Q: What is the target, and where does the antibody sit on it?

A: It is a DUF2442 domain-containing protein from the PVC group of bacteria, possibly a single domain of it. The site combines an exposed, acidic strand with neighboring loops and hydrophobic side chains from nearby helices. All structures here, and all verdicts on whether binding improves, worsens or holds, come from computation rather than measurement.

Q: The target sequence is MMHFVKKVEYVNEYKLRLTFENGKVKIFDMEDRLRTAKNMFLPLKDIEFFKKVKCEEGTIVWPNGVDLCPDVLYKCSKDIPKEKKSKTIRKKATAKKPIHKRIPH

The starting antibody Fv is VH: QVQLVESGPALVKPTQTLTLTCSFSGFSSSIDDINVSWIRQPPGKALEWLALINSLNKKFYSSSLKTRLTISKDTSKSQVVLTMTNMDPVDTATYYCARVRISLLGEYIYPRLWGRGTLVTVSS VL: QPVLTQPPSASGTPGQRVTISCSGSSSNLGNYAISWYQQVPGTAPKLLIYGNSKRPSGVPDRFSGSKSATSASLAISGLQSEDEADYYCAASENGGSGSTVFGGGTKLTVL

A model of the two together, with the target as the first chain:
């Protein structure tokens, strides 16, 4: 069964957040796979090149045409709760009313 | 949207050298990063792979045609160029360029996105 | 590079399942990844299957691929009239040089 990727985002190190078309969000860690990388795969060890990954046609692709099968991405990634990805956005901090509402100024 | 377009002469005389170009549009990637194959198809016959140039600028050729083929990248024009010497009527075919992917697992290649093709007729 | 042999033709009726084979010349495809292409007459080939059994987004799931040690197969279930086309297998060596070889093609007729 094919589980197509809809979105890819860089997290840190060699970790990617993958959003699949079925709505699941998973973390894919490539560190072990890249440890022995050679030839066309060597550029992926450079973090700035690694960050250039894009979602194309249901999978992820780097600028030099290297890709990974959606099935591998789905099976080998770890699940995360959807609400986790939304939290970092909302802390625009309500500069709340004065911390001491009891202290009118 | 990424597109590939083959360009070249529609008619070539026997013994002449064919030069074909593959142009890219809709790309955000540098021509240096992409992998391109040329494949041909004689009318009514099977697909035949000719050559590949990859993002490391390595070049690969069909073993039966390697003495007649040259593939290169023209970075100033964002084109891949195929040259085939000593054309013969049996080389009449539609010539395709294709963007090639390489899978990290298994380390195999496959043409993913094909151009529309250009027919080259070799005749007196 | 293997020589890939396909039957020159295949046929089926709408709704049926059709299988197109692709056999290696040395009887060993173990070191090769197989891809499959559909070519409607007058058009460029279109990728259906890569990496033996992987289907790109946009290709209907009624197309499937498999590989054994000696051959590869493309299966089309729920056959439709628009599936009438030429079908090609191709092989690329795992960890290989970048060379590709195509099979001879199979003309599929939908009766």
């Amino acid at each position: 069964m094919m589980h197509f990727v809809k979105k890819v985002e860089y997290v840190n190190e060699y970790k990617l957040r993958l959003t699949f078309e079925n709505g699941k969000v998973k973390i894919f860690d490539m560190e072990d796979r890249l440890r022995t990388a050679k030839n066309m795969f060597l550029p992926l060890k450079d973090i700035e090149f690694f960050k250039k990954v894009k979602c194309e046609e249901g999978t992820i692709v780097w600028p030099n045409g290297v890709d990974l099968c959606p099935d591998v991405l789905y099976k080998c990634s770890k699940d995360i709760p959807k609400e986790k990805k939304s939290k970092t956005i909302r802390k625009k901090a309500t500069a709340k009313k004065p911390i001491h509402k009891r202290i009118p100024h | 949207q990424v597109q590939l377009v083959e360009s070249g002469p529609a008619l070539v005389k026997p013994t002449q050298t064919l030069t074909l170009t593959c142009s890219f549009s809709g790309f955000s990637s540098s021509i240096d990063d992409i992998n391109v194959s040329w494949i041909r198809q004689p009318p009514g016959k099977a697909l035949e792979w000719l050559a590949l140039i990859n993002s490391l600028n390595k070049k690969f050729y069909s073993s039966s045609l390697k003495t007649r083929l040259t593939i290169s990248k023209d970075t100033s024009k964002s084109q891949v160029v195929l040259t085939m010497t000593n054309m013969d009527p049996v080389d009449t075919a539609t010539y395709y360029c294709a963007r090639v992917r390489i899978s990290l697992l298994g380390e195999y290649i496959y043409p993913r996105l094909w151009g529309r093709g250009t027919l080259v007729t070799v005749s007196s | 590079q293997p020589v890939l042999t396909q039957p020159p033709s295949a046929s089926g009726t709408p709704g049926q399942r059709v299988t197109i084979s692709c056999s290696g010349s040395s009887s060993n495809l173990g070191n090769y990844a197989i891809s499959w292409y559909q070519q409607v007459p007058g058009t460029a080939p279109k990728l259906l299957i890569y990496g033996n059994s992987k289907r790109p987004s946009g290709v209907p799931d009624r197309f499937s691929g498999s590989k054994s040690a000696t051959s590869a197969s493309l299966a089309i279930s729920g056959l439709q009239s628009e599936d009438e086309a030429d079908y090609y297998c191709a092989a690329s060596e795992n960890g290989g040089s970048g060379s590709t070889v195509f099979g001879g093609g199979t003309k599929l007729t939908v009766l």

How are the residues named?

A: H: marks the heavy chain and L: the light chain, each numbered sequentially, while unprefixed residues belong to the target. Every variant is compared with the working design, the best so far.

Q: What comes of S to G at position H:29, D to T at position H:33 and L to F at position H:56?

A: The variant ranks far lower and is dropped. H:D33 originally rests against P63 and H:L56 against N39 and M40, while H:S29 has no steady partner. The variant yields no reliable bound structure, so no single mutation can be blamed.

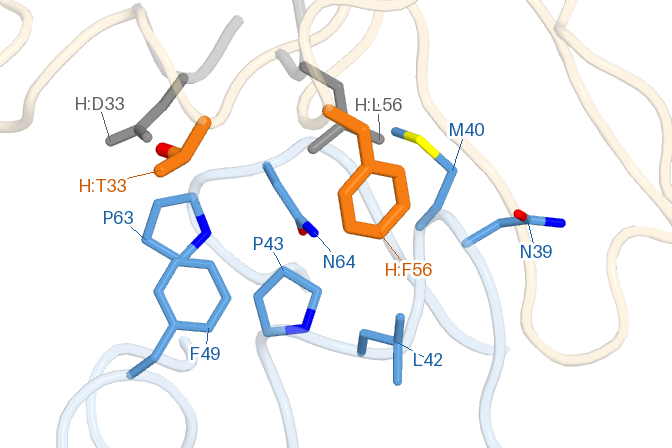
L to F at H:56 and D to T at H:33 are shown near N39, M40 and P63, with old side chains gray, new ones orange and target residues blue. These views use one predicted model apiece and draw its polar contacts as dashes; the discussion ignores those that don't recur across predictions.

Q: What about N to P at position H:35, I to V at position H:102 and P to G at position L:56?

A: Predicted affinity falls sharply, so none is kept. H:N35 hydrogen-bonds to the backbone of N64, H:I102 fits against M40, F41 and V66, and L:P56 grazes F4. Proline cannot donate that bond and valine fills less space, but with no dependable pose these remain possible causes.

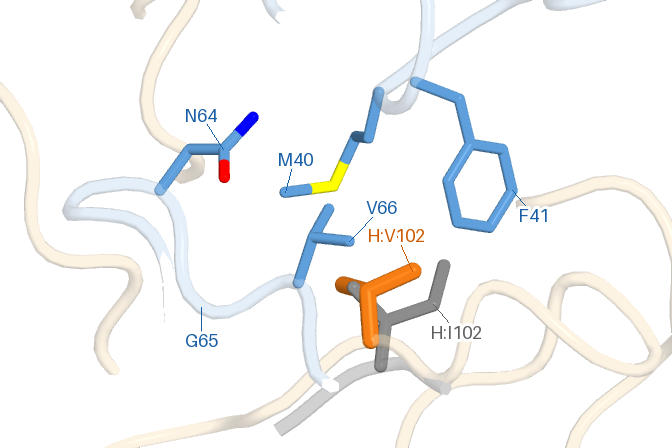
I to V at H:102 is shown with M40, F41 and V66.

Q: And S to A at position H:29 with Y to F at position H:110?

A: This pair is predicted to destabilize the complex greatly and is discarded. Each mutation removes a hydroxyl. That of H:Y110 bonds to D67, whereas H:S29 has no stable contact, so the tyrosine is the likelier loss. The variant's placement is too uncertain to confirm this.

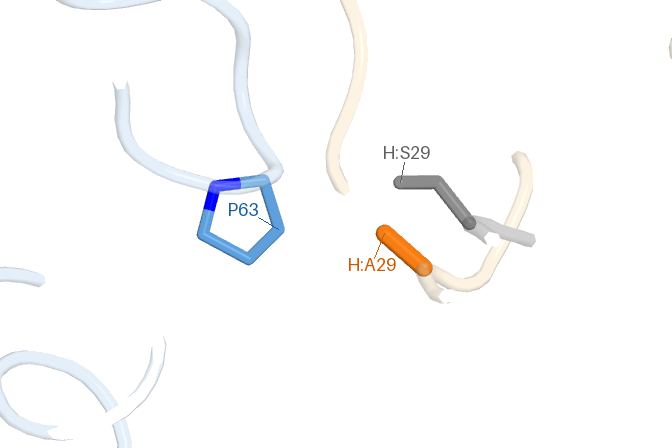
S to A at H:29 is shown beside P63.

Q: How does S to N at position H:103 fare?

A: It ranks higher and becomes the working design. This serine in the third heavy-chain loop only brushes F41 and D67, but asparagine hydrogen-bonds to D67. Its longer, neutral side chain seems well suited to reaching the carboxylate.

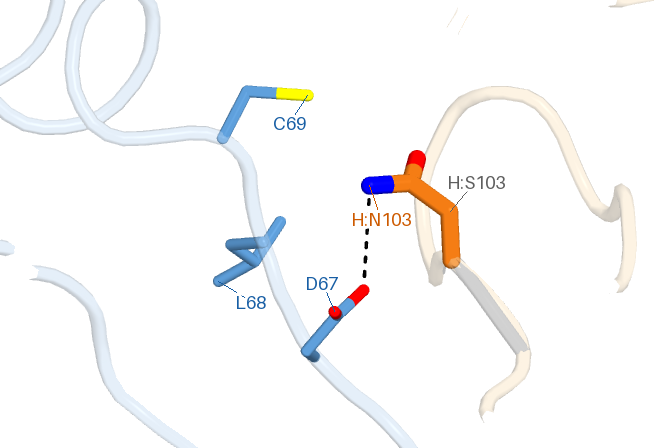
S to N at H:103 is shown with D67, L68 and C69.

Q: Next door, what does L to F at position H:104 do?

A: Predicted affinity is essentially unchanged, and leucine stays. Leucine lies against F41, V66 and L68 and makes a backbone hydrogen bond with D67. Phenylalanine keeps all this and also reaches M30, R33, L34 and L44. The pocket has room for a ring, though the added contact brings no clear benefit.

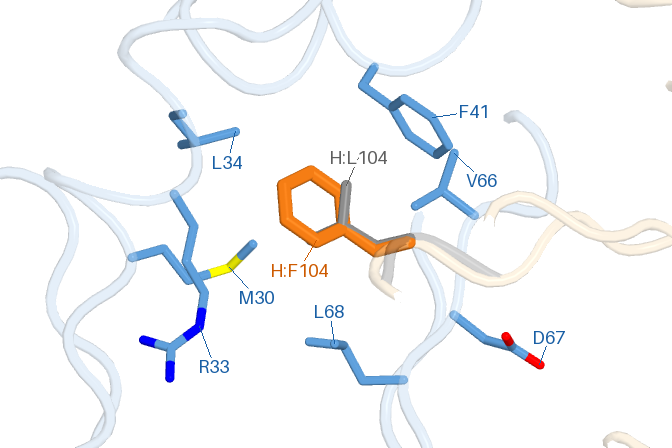
L to F at H:104 is shown among M30, R33, L34, F41, V66 and L68.

Q: What happens with L to F at position L:29?

A: It is far inferior by the score and is not kept. Neither side chain, in the first light-chain loop, steadily touches the target. Elsewhere H:L104 loses V66 and H:S55 picks up N64, but these small shifts hardly explain the drop. The ring may disturb the antibody's own packing.

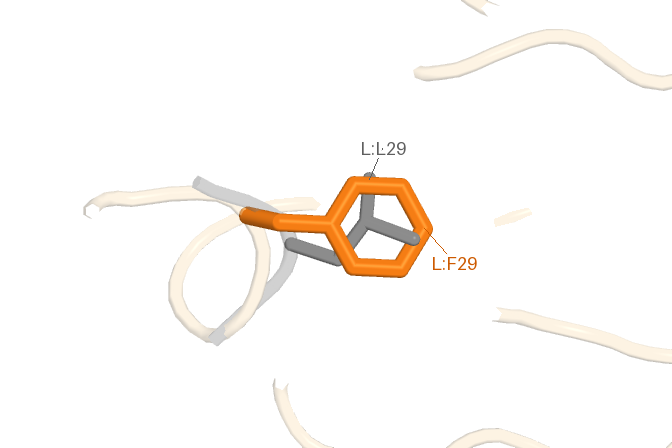
L to F at L:29 is shown with the old binder laid onto the new pose and no target residue near enough to draw.

Q: What of N to D at position H:103?

A: The variant ranks much lower, and asparagine remains. No trustworthy pose emerges. Aspartate would replace the amide that bonds to D67 with a negative charge, which plausibly repels it.

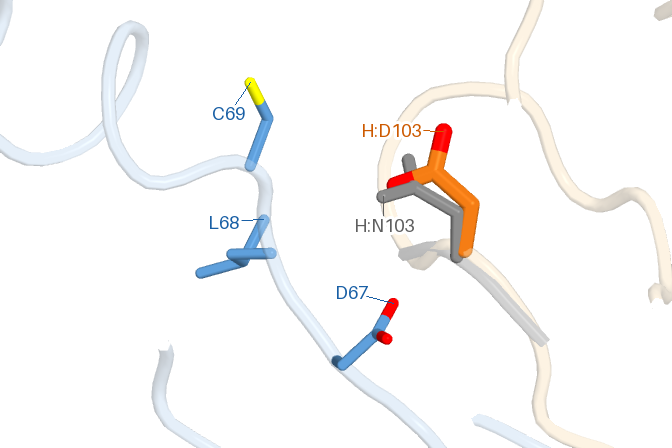
N to D at H:103 is shown near D67, L68 and C69.

Q: And R to I at position H:112?

A: Predicted affinity falls steeply, so arginine is retained. It lies against E57 and forms a salt bridge with it, whereas isoleucine finds no lasting partner. H:S55 gains contact with N64, but that apparently cannot replace a charge pair on this acidic surface.

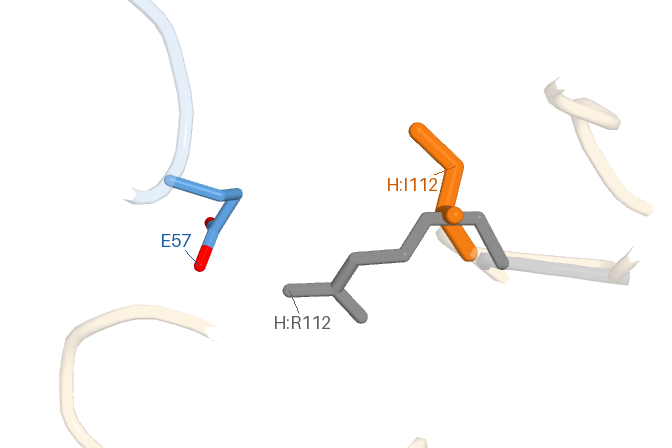
R to I at H:112 is shown beside E57.

Q: How about N to K at position H:103?

A: It is predicted to destabilize the complex severely and is dropped. Lysine might be expected to pair with D67 in place of asparagine's hydrogen bond, yet the model finds no convincing pose. Since both charges fare badly, this spot probably needs a compact, neutral polar group.

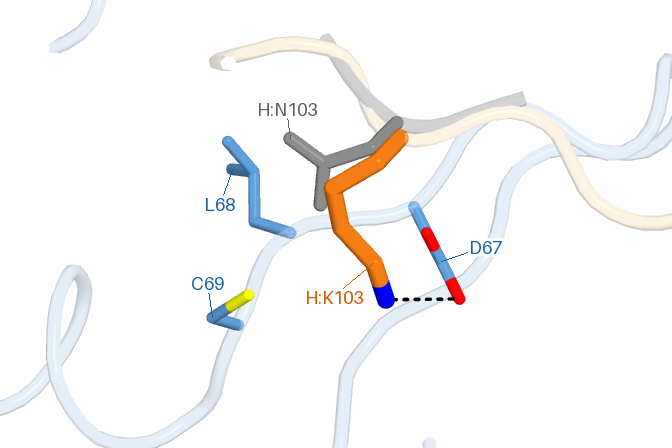
N to K at H:103 is shown with D67, L68 and C69.

Q: What follows from S to Y at position H:29 and R to H at position H:101?

A: The pair is superior by the score, and both enter the working design. Where serine skims P63, tyrosine lies against K54 and P63 and hydrogen-bonds to E56. Histidine gives up arginine's salt bridges to E56, E57 and D67, but stays against V61, reaches G65 and hydrogen-bonds to D67. Meanwhile H:R99 gains a bridge to E56 and H:R112 one to D67, which may compensate. The credit cannot be divided between the mutations.

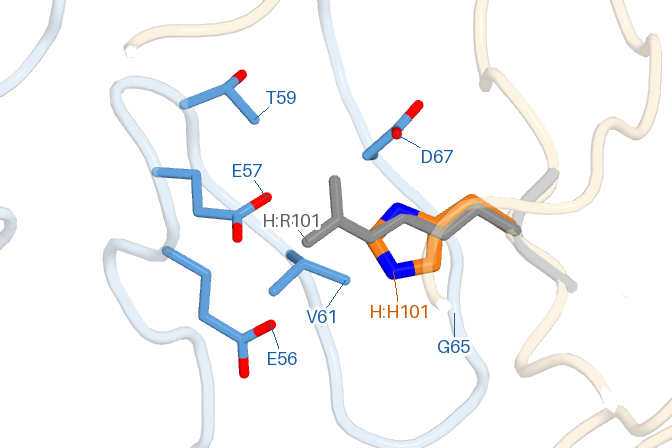
R to H at H:101 is shown with E56, E57, V61, G65 and D67.

Q: What about S to W at position H:28 with N to L at position H:103?

A: They rank far lower and are set aside. Hydrogen bonds from H:S28 to K54 and H:N103 to D67 give way to simple packing, tryptophan on K54 and leucine on L68 and C69. H:Y29 also loses its bond to E56, and contacts from H:S55 to M40 and H:L105 to L68 disappear. Nonpolar bulk seems a poor trade for these polar links, though either mutation could be responsible.

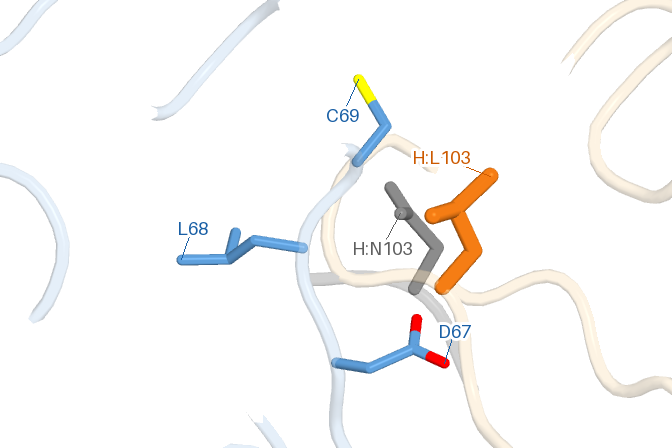
N to L at H:103 is shown beside D67, L68 and C69.

Q: And Y to F at position H:29, N to R at position H:35 and L to M at position H:104?

A: Predicted affinity falls a long way, and all three are discarded. Phenylalanine lacks the hydroxyl that bonds to E56, arginine is much larger than the asparagine contacting N64, and methionine puts a more flexible chain by F41, V66 and L68. Without a credible pose, the cause stays open.

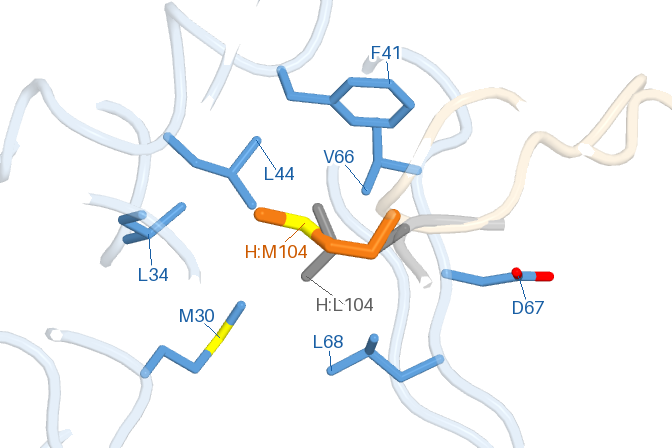
L to M at H:104 is shown among L34, F41, V66 and L68.

Q: What comes of L to F at position H:104, L to D at position H:105 and S to L at position L:97?

A: Together they are predicted to stabilize the complex, and all join the working design. Phenylalanine again extends leucine's reach to M30, R33, L34 and L44. At H:105, packing on L68 and V72 is exchanged for a salt bridge with R33. L:L97 just grazes M40, where serine had no steady contact. Phenylalanine alone made no difference earlier, so the bridge is a plausible contributor, but no variant isolates it.

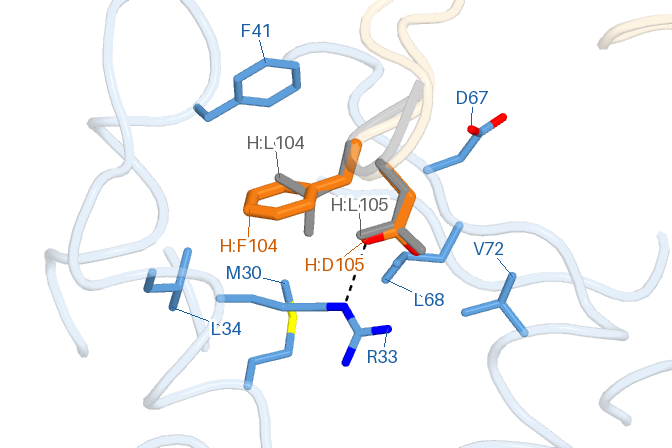
L to F at H:104 and L to D at H:105 are shown with M30, R33, L34, F41, L68 and V72.

Q: How does R to K at position H:99 compare?

A: It ranks about level, and arginine stays. Lysine only brushes E56 instead of forming a salt bridge, H:Y29 loses its bond to E56, and L:R55 gains contact with F4. These particular links to E56 therefore look dispensable, at least with the positive charge preserved.

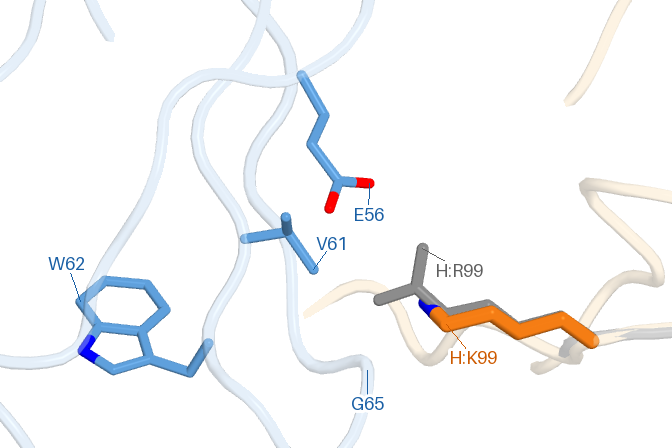
R to K at H:99 is shown near E56, V61 and G65.

Q: What does D to F at position H:33 do?

A: Predicted affinity holds steady, so the mutation is not adopted. Aspartate touches P63, and the ring adds F49 and N64. H:Y29 switches its hydrogen bond from E56 to the backbone of K52. This edge seems to accept an aromatic group without rewarding it.

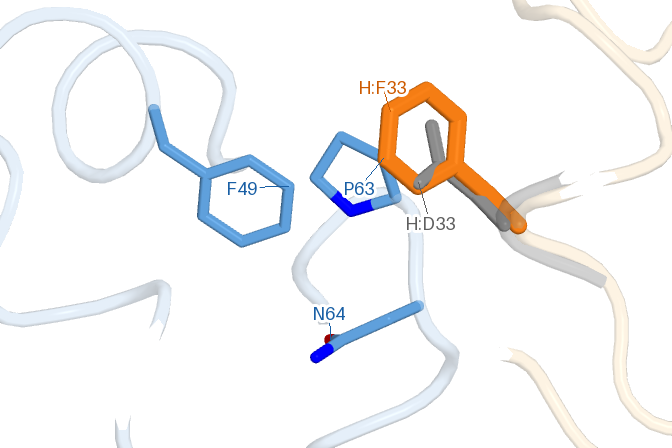
D to F at H:33 is shown with F49, P63 and N64.

Q: And D to Y at position H:33 with N to V at position H:35?

A: The pair is comparable by the score, leaving the working design as it is. Tyrosine adds F49 to the P63 contact, while valine loses the bond to N64 and only skims it and M40. H:Y29 again moves from E56 to K52, H:I102 gains packing on G65, and H:S55 leaves M40. The N64 bond appears replaceable in this setting.

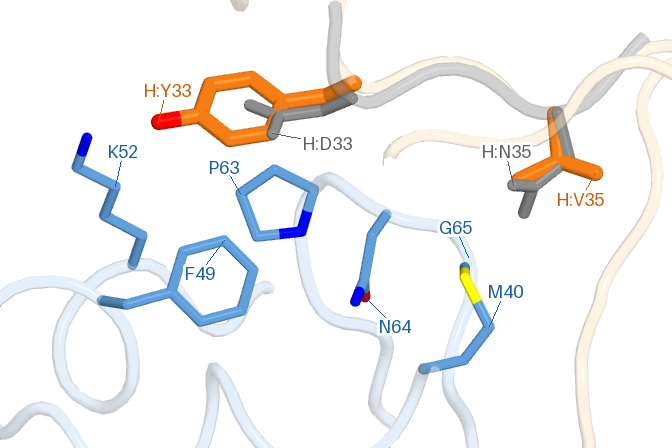
D to Y at H:33 and N to V at H:35 are shown near M40, F49, P63 and N64.

Q: What about L to F at position H:56 by itself?

A: It neither stabilizes nor destabilizes the modelled complex appreciably, and leucine is kept. The ring retains N39 and M40 and adds P43, while H:S55 loses M40. This hints that it was not the sole problem in the first variant, although the background has changed.

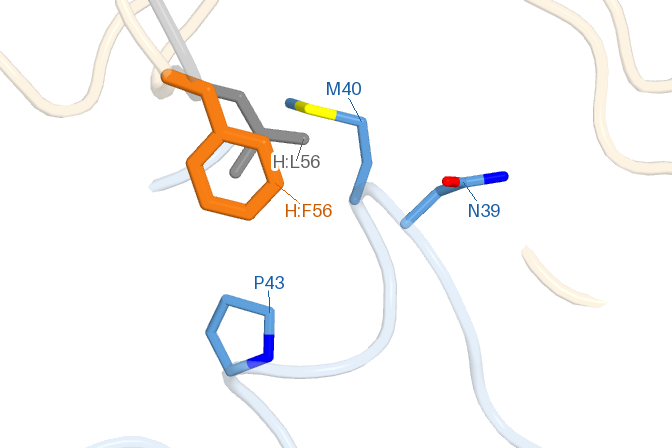
L to F at H:56 is shown with N39, M40 and P43.

Q: Which design is best overall?

A: The one carrying H:Y29, H:H101, H:N103, H:F104, H:D105 and L:L97. It ranks far higher than the start, and its interface is predicted with confidence.

Its sequence is VH: QVQLVESGPALVKPTQTLTLTCSFSGFSYSIDDINVSWIRQPPGKALEWLALINSLNKKFYSSSLKTRLTISKDTSKSQVVLTMTNMDPVDTATYYCARVHINFDGEYIYPRLWGRGTLVTVSS VL: QPVLTQPPSASGTPGQRVTISCSGSSSNLGNYAISWYQQVPGTAPKLLIYGNSKRPSGVPDRFSGSKSATSASLAISGLQSEDEADYYCAASENGGLGSTVFGGGTKLTVL

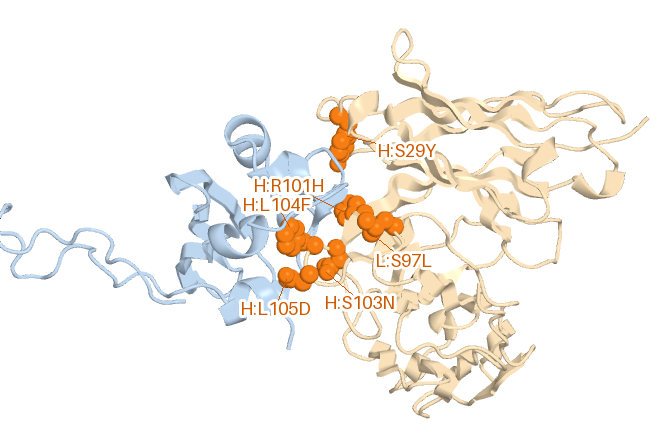
The whole final complex is shown with the target pale blue, the binder pale orange and side chains that differ from the start as orange spheres.

Q: What does this target want from a binder?

A: The predictions favor a third heavy-chain loop that pairs its backbone with G65 and D67, through H:102 and H:104. Those positions carry hydrophobic side chains: isoleucine against M40, F41 and V66, and leucine or phenylalanine in the adjoining pocket. Around D67 they favor hydrogen-bond donors, namely H:H101, H:Y110 and especially a neutral asparagine at H:103. Arginine at H:112 complements E57 and D67, while aspartate at H:105 facing R33 and tyrosine at H:29 belong to favored combinations.

They disfavor charge at H:103, a hydrophobic replacement for H:R112 and a ring at L:29, and they counsel caution in removing the polar groups of H:S28 or H:Y110. Larger rings at H:33 and H:56 are tolerated, but their extra contact brings no predicted gain.